# Substitutions in an antibody Fv against a YlxR family protein

The target is a YlxR family protein from Nitrospirota.

Target sequence: MPEHPQRTCVSCRAKKGRAELLRLVVENGRLVYDRGKVLSGRGYHVCREKQCIDVLMRGKRLKKIFKVDVEVGSLEHLKELLISEEIT

Starting Fv, numbered sequentially along each chain: VH: EVQLQQSGPGLVKPSQTLSLTCAISGDSVSNSKSLWNWIRQSPSRGLEWLGRTKVSSKIDNDYAVSVKSRITINPDTSKNQFSLQLNSVTPEDTAVYYCAREEIIQKLVGYTLRTDVWGQGTMVTVSS VL: QAVVTQPASVSGSPGQSITISCTGTSSDVRRLNYVSWYQQHPGKAPKLIIYEVSKRPSGISYRFSGSKSGNTASLTISGLQAEDEANYYCSSEDGTISFGGGTKVTVL

Co-folded model of the target and the binder:
């Protein structure tokens, strides 16, 4: 086992260290950014890159990845939050 | 109203373990929207976050890098409290120790945190 | 390594406004969106007065306001009063809590 746990980006499938990835959690039917890694529940990880964030926001991938319906109206807000706070 | 009451000895000898307890009233240590922190304050270093515990379906702990090798924070759901243990103390660990509740406030696609309730503080001196 | 820095002291006369800065130590300060401010009187625990840059908890006077611009967050105290004489700490919150060195406010 590597000393630093690895996680897989749900968009591009690259394996990276946990600190290199953004953590998302489904809360009450919404995909929520867990910036501080403090939320309970299953974590879904995505690269800190615009292209991986864009792929994630496509509707066909959401149902397959998250196994529940995610409220579509909140996804654009999430995308803007991730781009404004995490990507240079 | 949430209140935090601290207890523990104020004098610890070098190389021993510092142990403090924080009793919670008005909230539960297992509340999924609360994080339970230990923070210390000294004249030379000011306020310094040491770590936190979160209790939900499991216990998740996060520790500051500076103390990670020596610190343990334990929740106790039966007594509704959480504790701090800091091993192998030196005089540099002399400080006022605070416990504090950090509330998770859900937003549309994110959250915010606020550390809104603090214990009264415990002065701990590490000296021969 | 300090994540944020503060001036050591700020003073003002009663009735005036003062501003305390909280500056990121890196040019890449993307995390100043989650700044909190605490007031601490001698011998007392810190008290939260501002969170998430500009939000006031219940019971905190409107005289306290927070803002940010670039890599600097600011606490403004308007209508300065003798009871505002205290130490003020900012924190940057990003999975951990990083405190500034504190600013002593003196009311002249």
């Amino acid at each position: 086992m590597p000393e630093h746990p690895q996680r897989t980006c749900v968009s591009c499938r690259a394996k990276k260290g946990r600190a290199e990835l953004l953590r998302l959690v489904v809360e009450n039917g919404r995909l929520v950014y867990d910036r501080g890694k403090v939320l309970s529940g299953r974590g879904y990880h995505v690269c800190r890159e615009k292209q991986c964030i864009d792929v994630l926001m496509r509707g066909k991938r959401l149902k397959k990845i998250f196994k529940v319906d995610v409220e579509v109206g909140s996804l654009e807000h999430l995308k803007e939050l991730l781009i404004s706070e995490e990507i240079t | 109203e949430v209140q935090l009451q601290q207890s523990g000895p104020g004098l610890v000898k070098p190389s021993q373990t510092l142990s403090l307890t924080c009793a919670i009233s008005g909230d539960s240590v297992s509340n999924s929207k609360s994080l339970w922190n230990w923070i210390r304050q000294s004249p030379s270093r000011g306020l310094e976050w040491l770590g936190r515990t979160k209790v939900s379906s499991k216990i998740d702990n996060d520790y500051a890098v500076s103390v990670k090798s020596r610190i343990t924070i334990n929740p106790d759901t039966s007594k509704n409290q959480f504790s701090l243990q800091l091993n192998s103390v030196t005089p540099e660990d002399t400080a006022v120790y605070y416990c504090a509740r950090e509330e998770i406030i859900q937003k549309l696609v994110g959250y915010t945190l606020r550390t809104d309730v603090w214990g009264q503080g415990t002065m701990v001196t590490v000296s021969s | 390594q300090a994540v944020v820095t503060q001036p050591a002291s700020v003073s003002g006369s009663p009735g005036q406004s003062i501003t305390i800065s909280c500056t990121g130590t890196s040019s890449d300060v993307r995390r100043l969106n989650y700044v909190s401010w605490y007031q601490q009187h001698p011998g007392k625990a810190p008290k939260l007065i501002i969170y998430e840059v500009s939000k006031r908890p219940s019971g905190i006077s409107y005289r306290f306001s927070g803002s940010k611009s670039g890599n600097t967050a600011s606490l403004t105290i308007s209508g300065l009063q003798a009871e505002d004489e205290a130490n003020y700490y900012c924190s940057s919150e990003d999975g951990t809590i990083s405190f500034g060195g504190g600013t002593k406010v003196t009311v002249l």

All structures and binding effects described here come from computational prediction, not from laboratory measurement.

1. The first mutant combines heavy-chain Lys107His and Tyr111Gly, both in CDR-H3. Lys107 has no lasting contact, while Tyr111 lies against target Asp34, Val38 and Leu39 and hydrogen-bonds to Asp34 and the backbone of Arg35 and Gly36. When introduced into this binder, the pair is predicted to impair binding severely. No reliable binding pose emerges. Loss of the tyrosine's ring and hydroxyl is the likely cause, though neither substitution is tested alone.

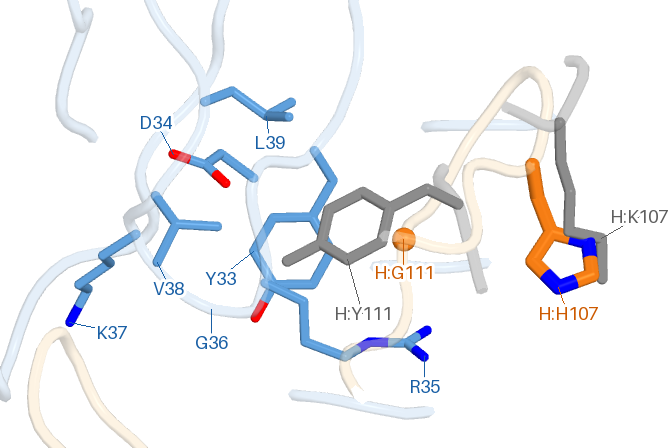
Heavy-chain Tyr111Gly and Lys107His with target Tyr33 through Leu39, showing old side chains in gray, new ones in orange and target residues in blue. Each close-up shows one of several predicted models, with close polar atoms joined by dashes; the text goes by what most predictions agree on, which may be fewer bonds.

2. Heavy-chain Val109Ile accompanies heavy-chain Tyr111Lys, which replaces the same tyrosine. Val109 pairs its backbone with that of target Tyr33 and nestles against the helix residues Ser74, His77, Leu78 and Leu81. The mutant's predicted classification is affinity-reducing. Its placement on the target is uncertain. A flexible, charged lysine probably cannot stand in for the aromatic ring, even near target Asp34, and the isoleucine may also contribute.

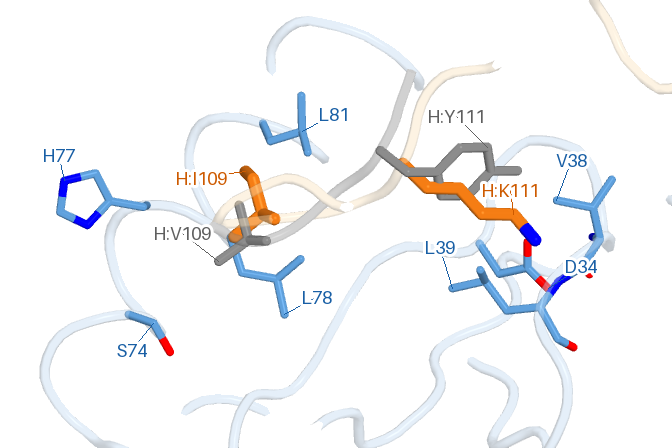
Heavy-chain Val109Ile and Tyr111Lys, overlaid on the earlier pose, with target Asp34, Val38, Leu39, His77 and Leu81.

3. This mutant carries heavy-chain Arg52Leu in CDR-H2 and light-chain Asn33Lys in CDR-L1. The old residues only graze target Val38 and Glu85, respectively. With both substitutions in place, the binder is expected to bind much more loosely. No dependable pose is found, and such faint original contacts do not explain so large a loss. The starting design remains the current lead.

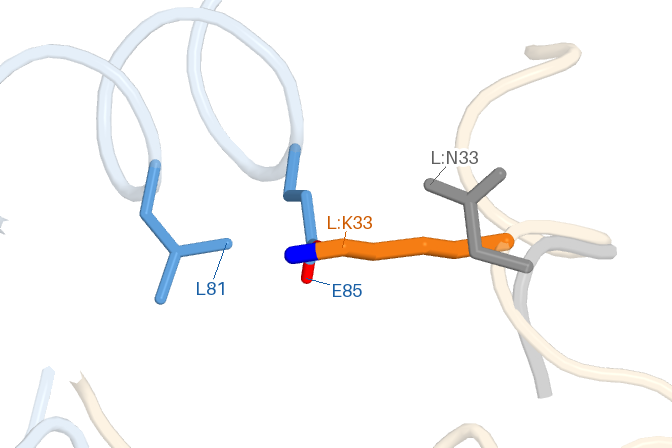
Light-chain Asn33Lys, overlaid on the earlier pose, with target Leu81 and Glu85.

4. Heavy-chain Leu108Tyr changes a CDR-H3 residue that rests on target Arg30 and His77. Here the substitution raises predicted binding, and the mutant becomes the current lead. The tyrosine keeps those contacts, reaches target Ser74, and hydrogen-bonds to target Glu71 and, through its own backbone, to target Arg30. The site appears to suit a broad ring tipped with a polar group.

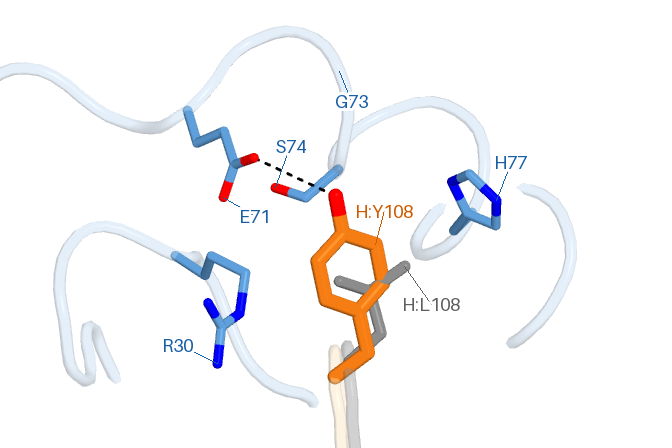
Heavy-chain Leu108Tyr with target Arg30, Glu71, Ser74 and His77.

5. Heavy-chain Ser32Phe, at a CDR-H1 position with no stable contact, comes with heavy-chain Tyr108Met, which replaces the ring lying on target Arg30, Ser74 and His77. When introduced into the current lead, they impair modelled binding. Phe32 merely brushes target Ser40. Met108 retains only the contacts leucine had, so losing the tyrosine's hydrogen bonds and wider packing is the likelier cause.

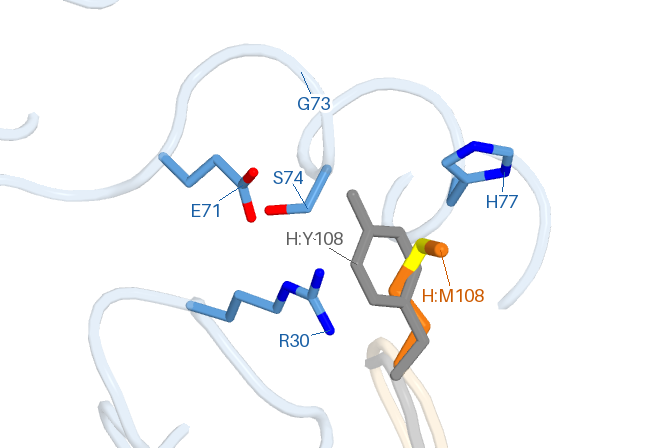
Heavy-chain Tyr108Met with target Arg30, Glu71, Ser74 and His77.

6. Heavy-chain Tyr108Val replaces that ring alongside light-chain Arg30Leu in CDR-L1. The arginine lies along target Ser84, Glu85 and Glu86 and hydrogen-bonds to the Glu85 backbone. The computed classification is affinity-reducing. The binder repositions: the Val108 backbone bonds to target Asn28, Leu30 meets target Leu22, Tyr33 and Leu82, and heavy-chain Val109 loses its backbone pairing with target Tyr33. The new contacts apparently do not repay the loss, and either substitution could drive the move.

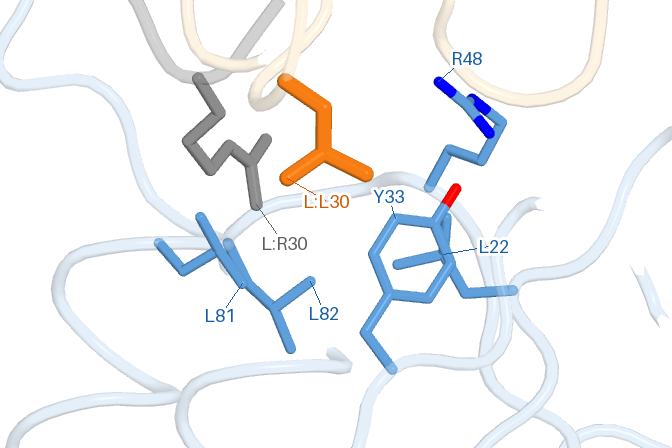
Light-chain Arg30Leu, with the old binder overlaid on the new pose, near target Leu22, Tyr33 and Leu82.

7. Heavy-chain Val109Ile now appears alone, at the position facing target Ser74, His77, Leu78 and Leu81. Once it is made, the binder is predicted to hold the target more loosely. Isoleucine preserves the backbone bond to target Tyr33 and most of the packing, but loses Ser74. The spot may be too snug for an extra methylene group.

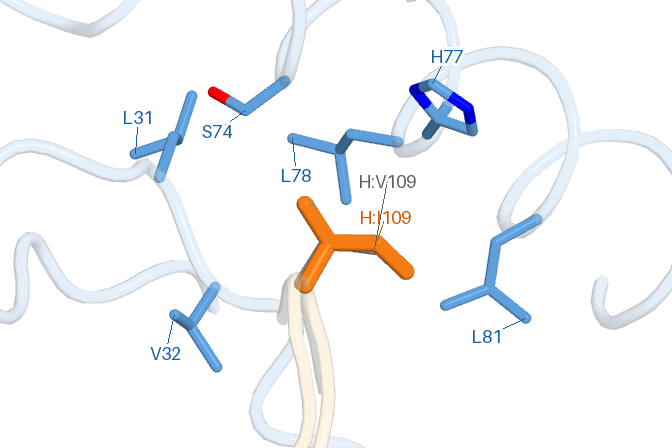
Heavy-chain Val109Ile with target Ser74, His77, Leu78 and Leu81.

8. Heavy-chain Ile104Met and Gly110Arg both lie in CDR-H3. Ile104 lightly touches target Val38 and Leu39, and Gly110 skims target Val32, Tyr33 and Leu81. Here the pair lowers computed binding. Met104 settles on target Leu39, while Arg110 contacts target Leu81 and forms a salt bridge with Glu85. However, light-chain Arg30 loses its hold on that glutamate, so the new bridge may simply displace an existing interaction.

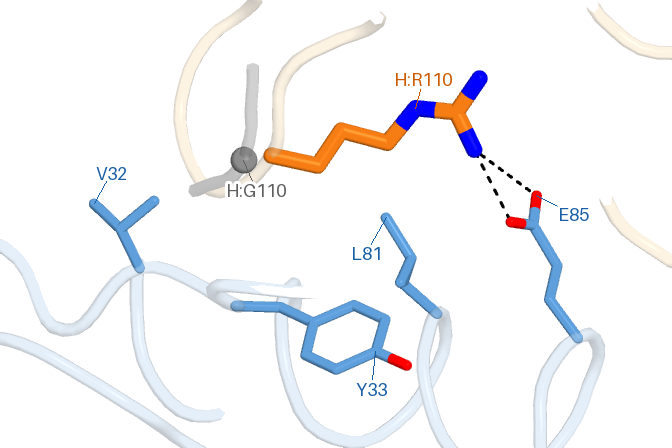
Heavy-chain Gly110Arg with target Val32, Tyr33, Leu81 and Glu85.

9. Heavy-chain Gln106Arg in CDR-H3 is paired with light-chain Tyr34Trp in CDR-L1. The glutamine scarcely reaches target Glu27, Asn28 and Arg30, while the tyrosine contacts target Arg35 and Glu85, hydrogen-bonding to the latter. When introduced together, they improve predicted binding, and both enter the current lead. Arg106 forms a salt bridge with target Glu27, and Trp34 covers target Arg35 and Gly36 as neighbouring hydrogen bonds rearrange. The charge pairing, the larger ring or both could account for the gain.

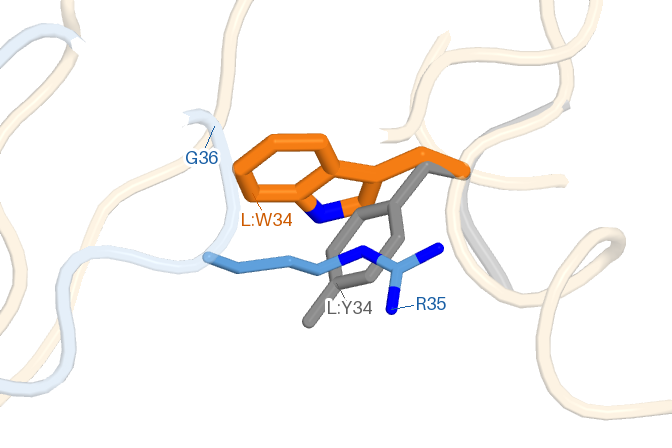
Light-chain Tyr34Trp, with the old binder overlaid on the new pose, near target Arg35 and Gly36.

10. Heavy-chain Leu35Phe alters a CDR-H1 contact with target Val38, and light-chain Val29Leu alters a CDR-L1 residue that just reaches target Thr88. The predicted classification is roughly affinity-neutral, so the current lead stands. In a shifted pose, Phe35 touches target Gly36 and Val38, and Leu29 grazes target Ser84 and Glu86. Heavy-chain Lys54 and Ser56 lose their hydrogen bonds to target Ser40, perhaps cancelling the added packing.

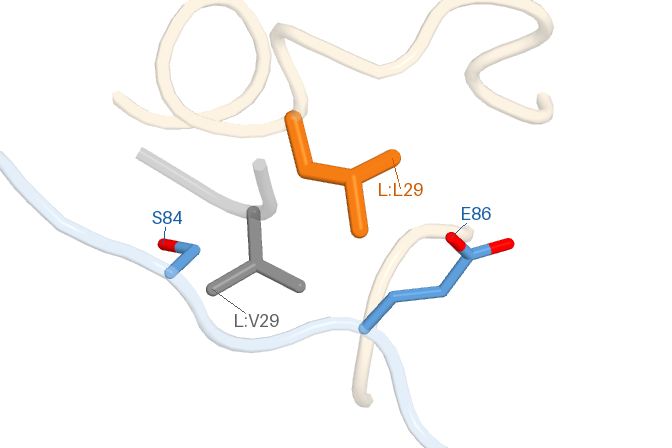
Light-chain Val29Leu, with the old binder overlaid on the new pose, near target Ser84 and Glu86.

11. This mutant has heavy-chain Tyr111Trp and light-chain Asp94Ala in CDR-L3. Tyr111 sits on the target loop, hydrogen-bonded to Asp34 and the backbone of Gly36 and Lys37, while Asp94 touches target Arg35. Once both are replaced, the binder is expected to bind far more loosely. The complex cannot be modelled with confidence. Tryptophan is bulkier and lacks the hydroxyl, which plausibly spoils the fit, although removing an acid beside this basic loop may matter too.

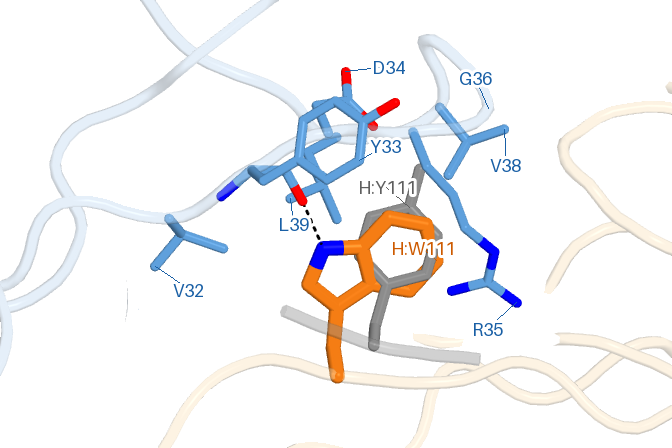
Heavy-chain Tyr111Trp with target Asp34, Arg35, Gly36, Val38 and Leu39.

12. Heavy-chain Tyr108Pro joins the light-chain reversion Trp34Tyr. Tyr108 engages target Arg30, Glu71, Ser74 and His77, and Trp34 lies over target Arg35 and Gly36. Here the substitutions sharply lower predicted binding. Pro108 makes no persistent contact, whereas Tyr34 hydrogen-bonds to target Arg35 and Glu86. Proline is the stronger suspect, since it gives up the tyrosine's contacts and restricts the CDR-H3 backbone, but its effect is not isolated.

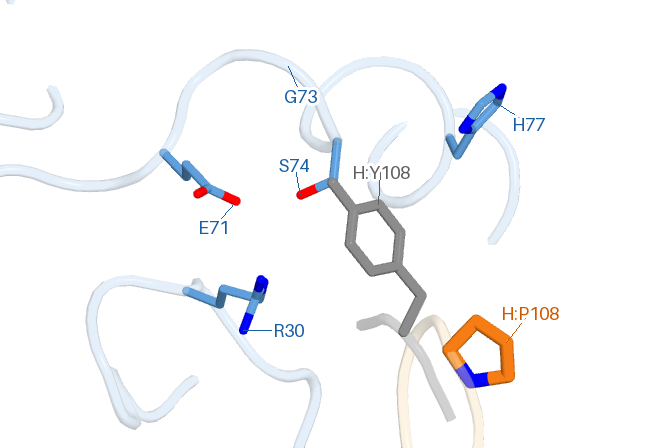
Heavy-chain Tyr108Pro with target Arg30, Glu71, Ser74 and His77.

13. Heavy-chain Lys54Arg in CDR-H2 comes with heavy-chain Gly110Asp. Lys54 leans on target Val38 and hydrogen-bonds to Ser40, while Gly110 only skims target Val32, Tyr33 and Leu81. When introduced into this binder, they are predicted to improve binding, and both pass into the current lead. Arg54 keeps the Ser40 bond and adds one to the Val38 backbone. Asp110 rests on Leu81, though close to the like-charged target Glu85. The added bonding or packing may outweigh that repulsion, but the contributions cannot be separated.

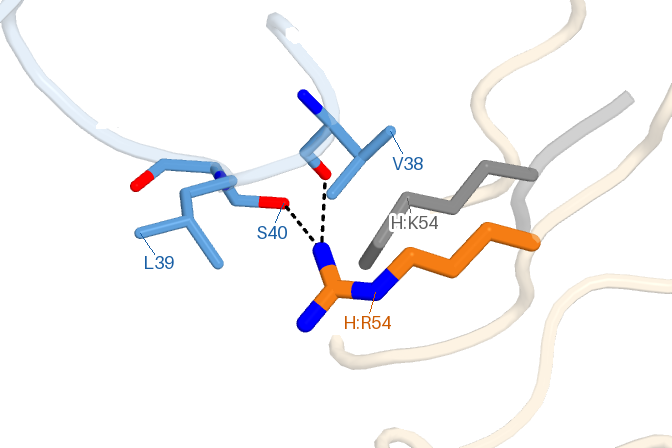
Heavy-chain Lys54Arg with target Val38, Leu39 and Ser40.

14. Heavy-chain Asp110Glu lengthens the acid on target Leu81, and light-chain Asn33Leu replaces a residue that touches target Arg35 and hydrogen-bonds to the Glu85 backbone. The mutant is computed to be affinity-reducing. Glu110 stays on Leu81 and near Glu85, while Leu33 contacts Arg35 and Glu85 without the hydrogen bond. That missing bond is a plausible cause, though the longer acid may also fit less well.

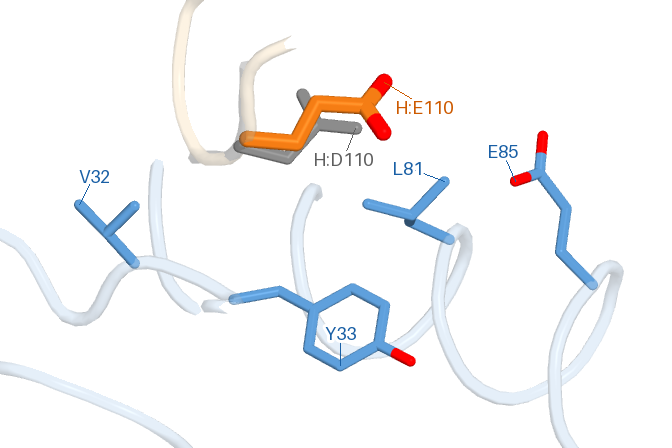
Heavy-chain Asp110Glu with target Val32, Tyr33, Leu81 and Glu85.

15. Heavy-chain Arg52Trp is combined with light-chain Arg30Gln. Arg52 brushes target Gly36 and Val38. Light-chain Arg30 lies against target Glu86, bonding to its backbone, and against the like-charged target Arg48. With these substitutions, the binder is modelled as binding more loosely. Trp52 presses on Val38, Gln30 keeps only the packing against Glu86, and heavy-chain Arg54 loses its bond to target Ser40. The lost polar contacts probably outweigh the new packing.

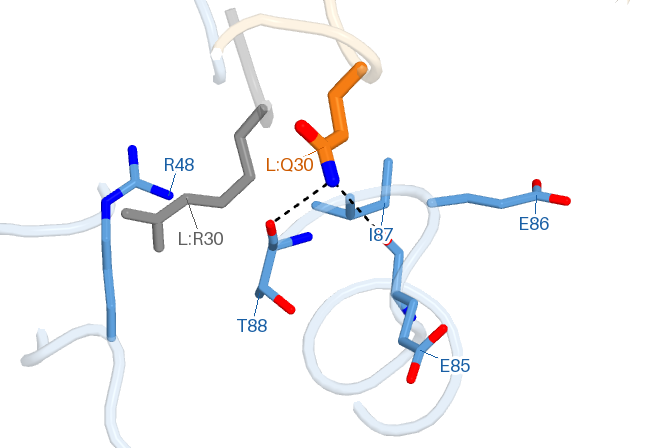
Light-chain Arg30Gln with target Arg48, Glu85 and Glu86.

16. Light-chain Arg30Leu is made alone, replacing the side chain that meets target Arg48 and Glu86. Here it greatly lowers expected binding. The leucine moves onto target Leu82 as the binder shifts, breaking the contacts of heavy-chain Arg54 with target Ser40 and of light-chain Asn33 with target Arg35. Both mutants containing this leucine change pose, suggesting that arginine helps orient the Fv against the target's acidic C-terminal stretch.

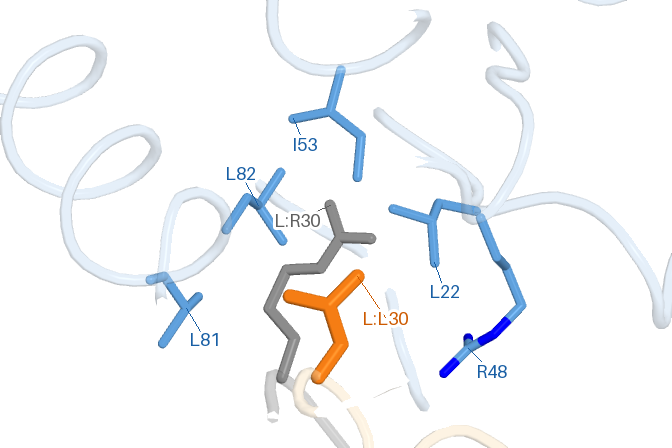
Light-chain Arg30Leu, with the old binder overlaid on the new pose, near target Leu22, Arg48 and Leu82.

The best design overall is mutant 13, which is predicted to bind far better than the starting Fv and has a confidently modelled interface. It carries heavy-chain Lys54Arg, Gln106Arg, Leu108Tyr and Gly110Asp, with light-chain Tyr34Trp.

Final sequence: VH: EVQLQQSGPGLVKPSQTLSLTCAISGDSVSNSKSLWNWIRQSPSRGLEWLGRTRVSSKIDNDYAVSVKSRITINPDTSKNQFSLQLNSVTPEDTAVYYCAREEIIRKYVDYTLRTDVWGQGTMVTVSS VL: QAVVTQPASVSGSPGQSITISCTGTSSDVRRLNWVSWYQQHPGKAPKLIIYEVSKRPSGISYRFSGSKSGNTASLTISGLQAEDEANYYCSSEDGTISFGGGTKVTVL

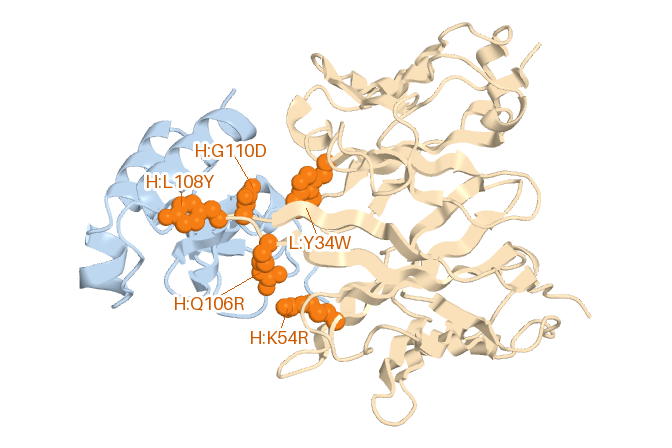
The whole final complex, with the target in pale blue, the binder in pale orange and side chains that differ from the start as orange spheres.

The predictions favor an interface centred on heavy-chain CDR-H3. Position 108 prefers tyrosine, which spans target Arg30, Ser74 and His77 and bonds to Glu71, and this is the only gain traced to a single substitution. Position 109 prefers a compact valine against the target helix, with its backbone paired to target Tyr33. Position 111 appears to need tyrosine on the target loop from Asp34 to Leu39, since mutants with glycine, lysine or tryptophan all fare worse, though each carries a second substitution.

Around this core, the predictions favor polar side chains that reach the target's acids and exposed backbone. The clearest is light-chain Arg30 at target Glu86. Support for the others comes only from paired substitutions: heavy-chain Arg106 at target Glu27, heavy-chain Arg54 at target Val38 and Ser40, and light-chain Asn33 at target Glu85. The same caution applies to the packing of light-chain Trp34 on target Arg35 and heavy-chain Asp110 on target Leu81, and to keeping heavy-chain Arg52.

The predictions argue against leucine at light-chain position 30, isoleucine at heavy-chain position 109, and giving up either heavy-chain Tyr108 or Tyr111. An added salt bridge or hydrophobic contact is no assurance of better predicted binding when it costs existing hydrogen bonds.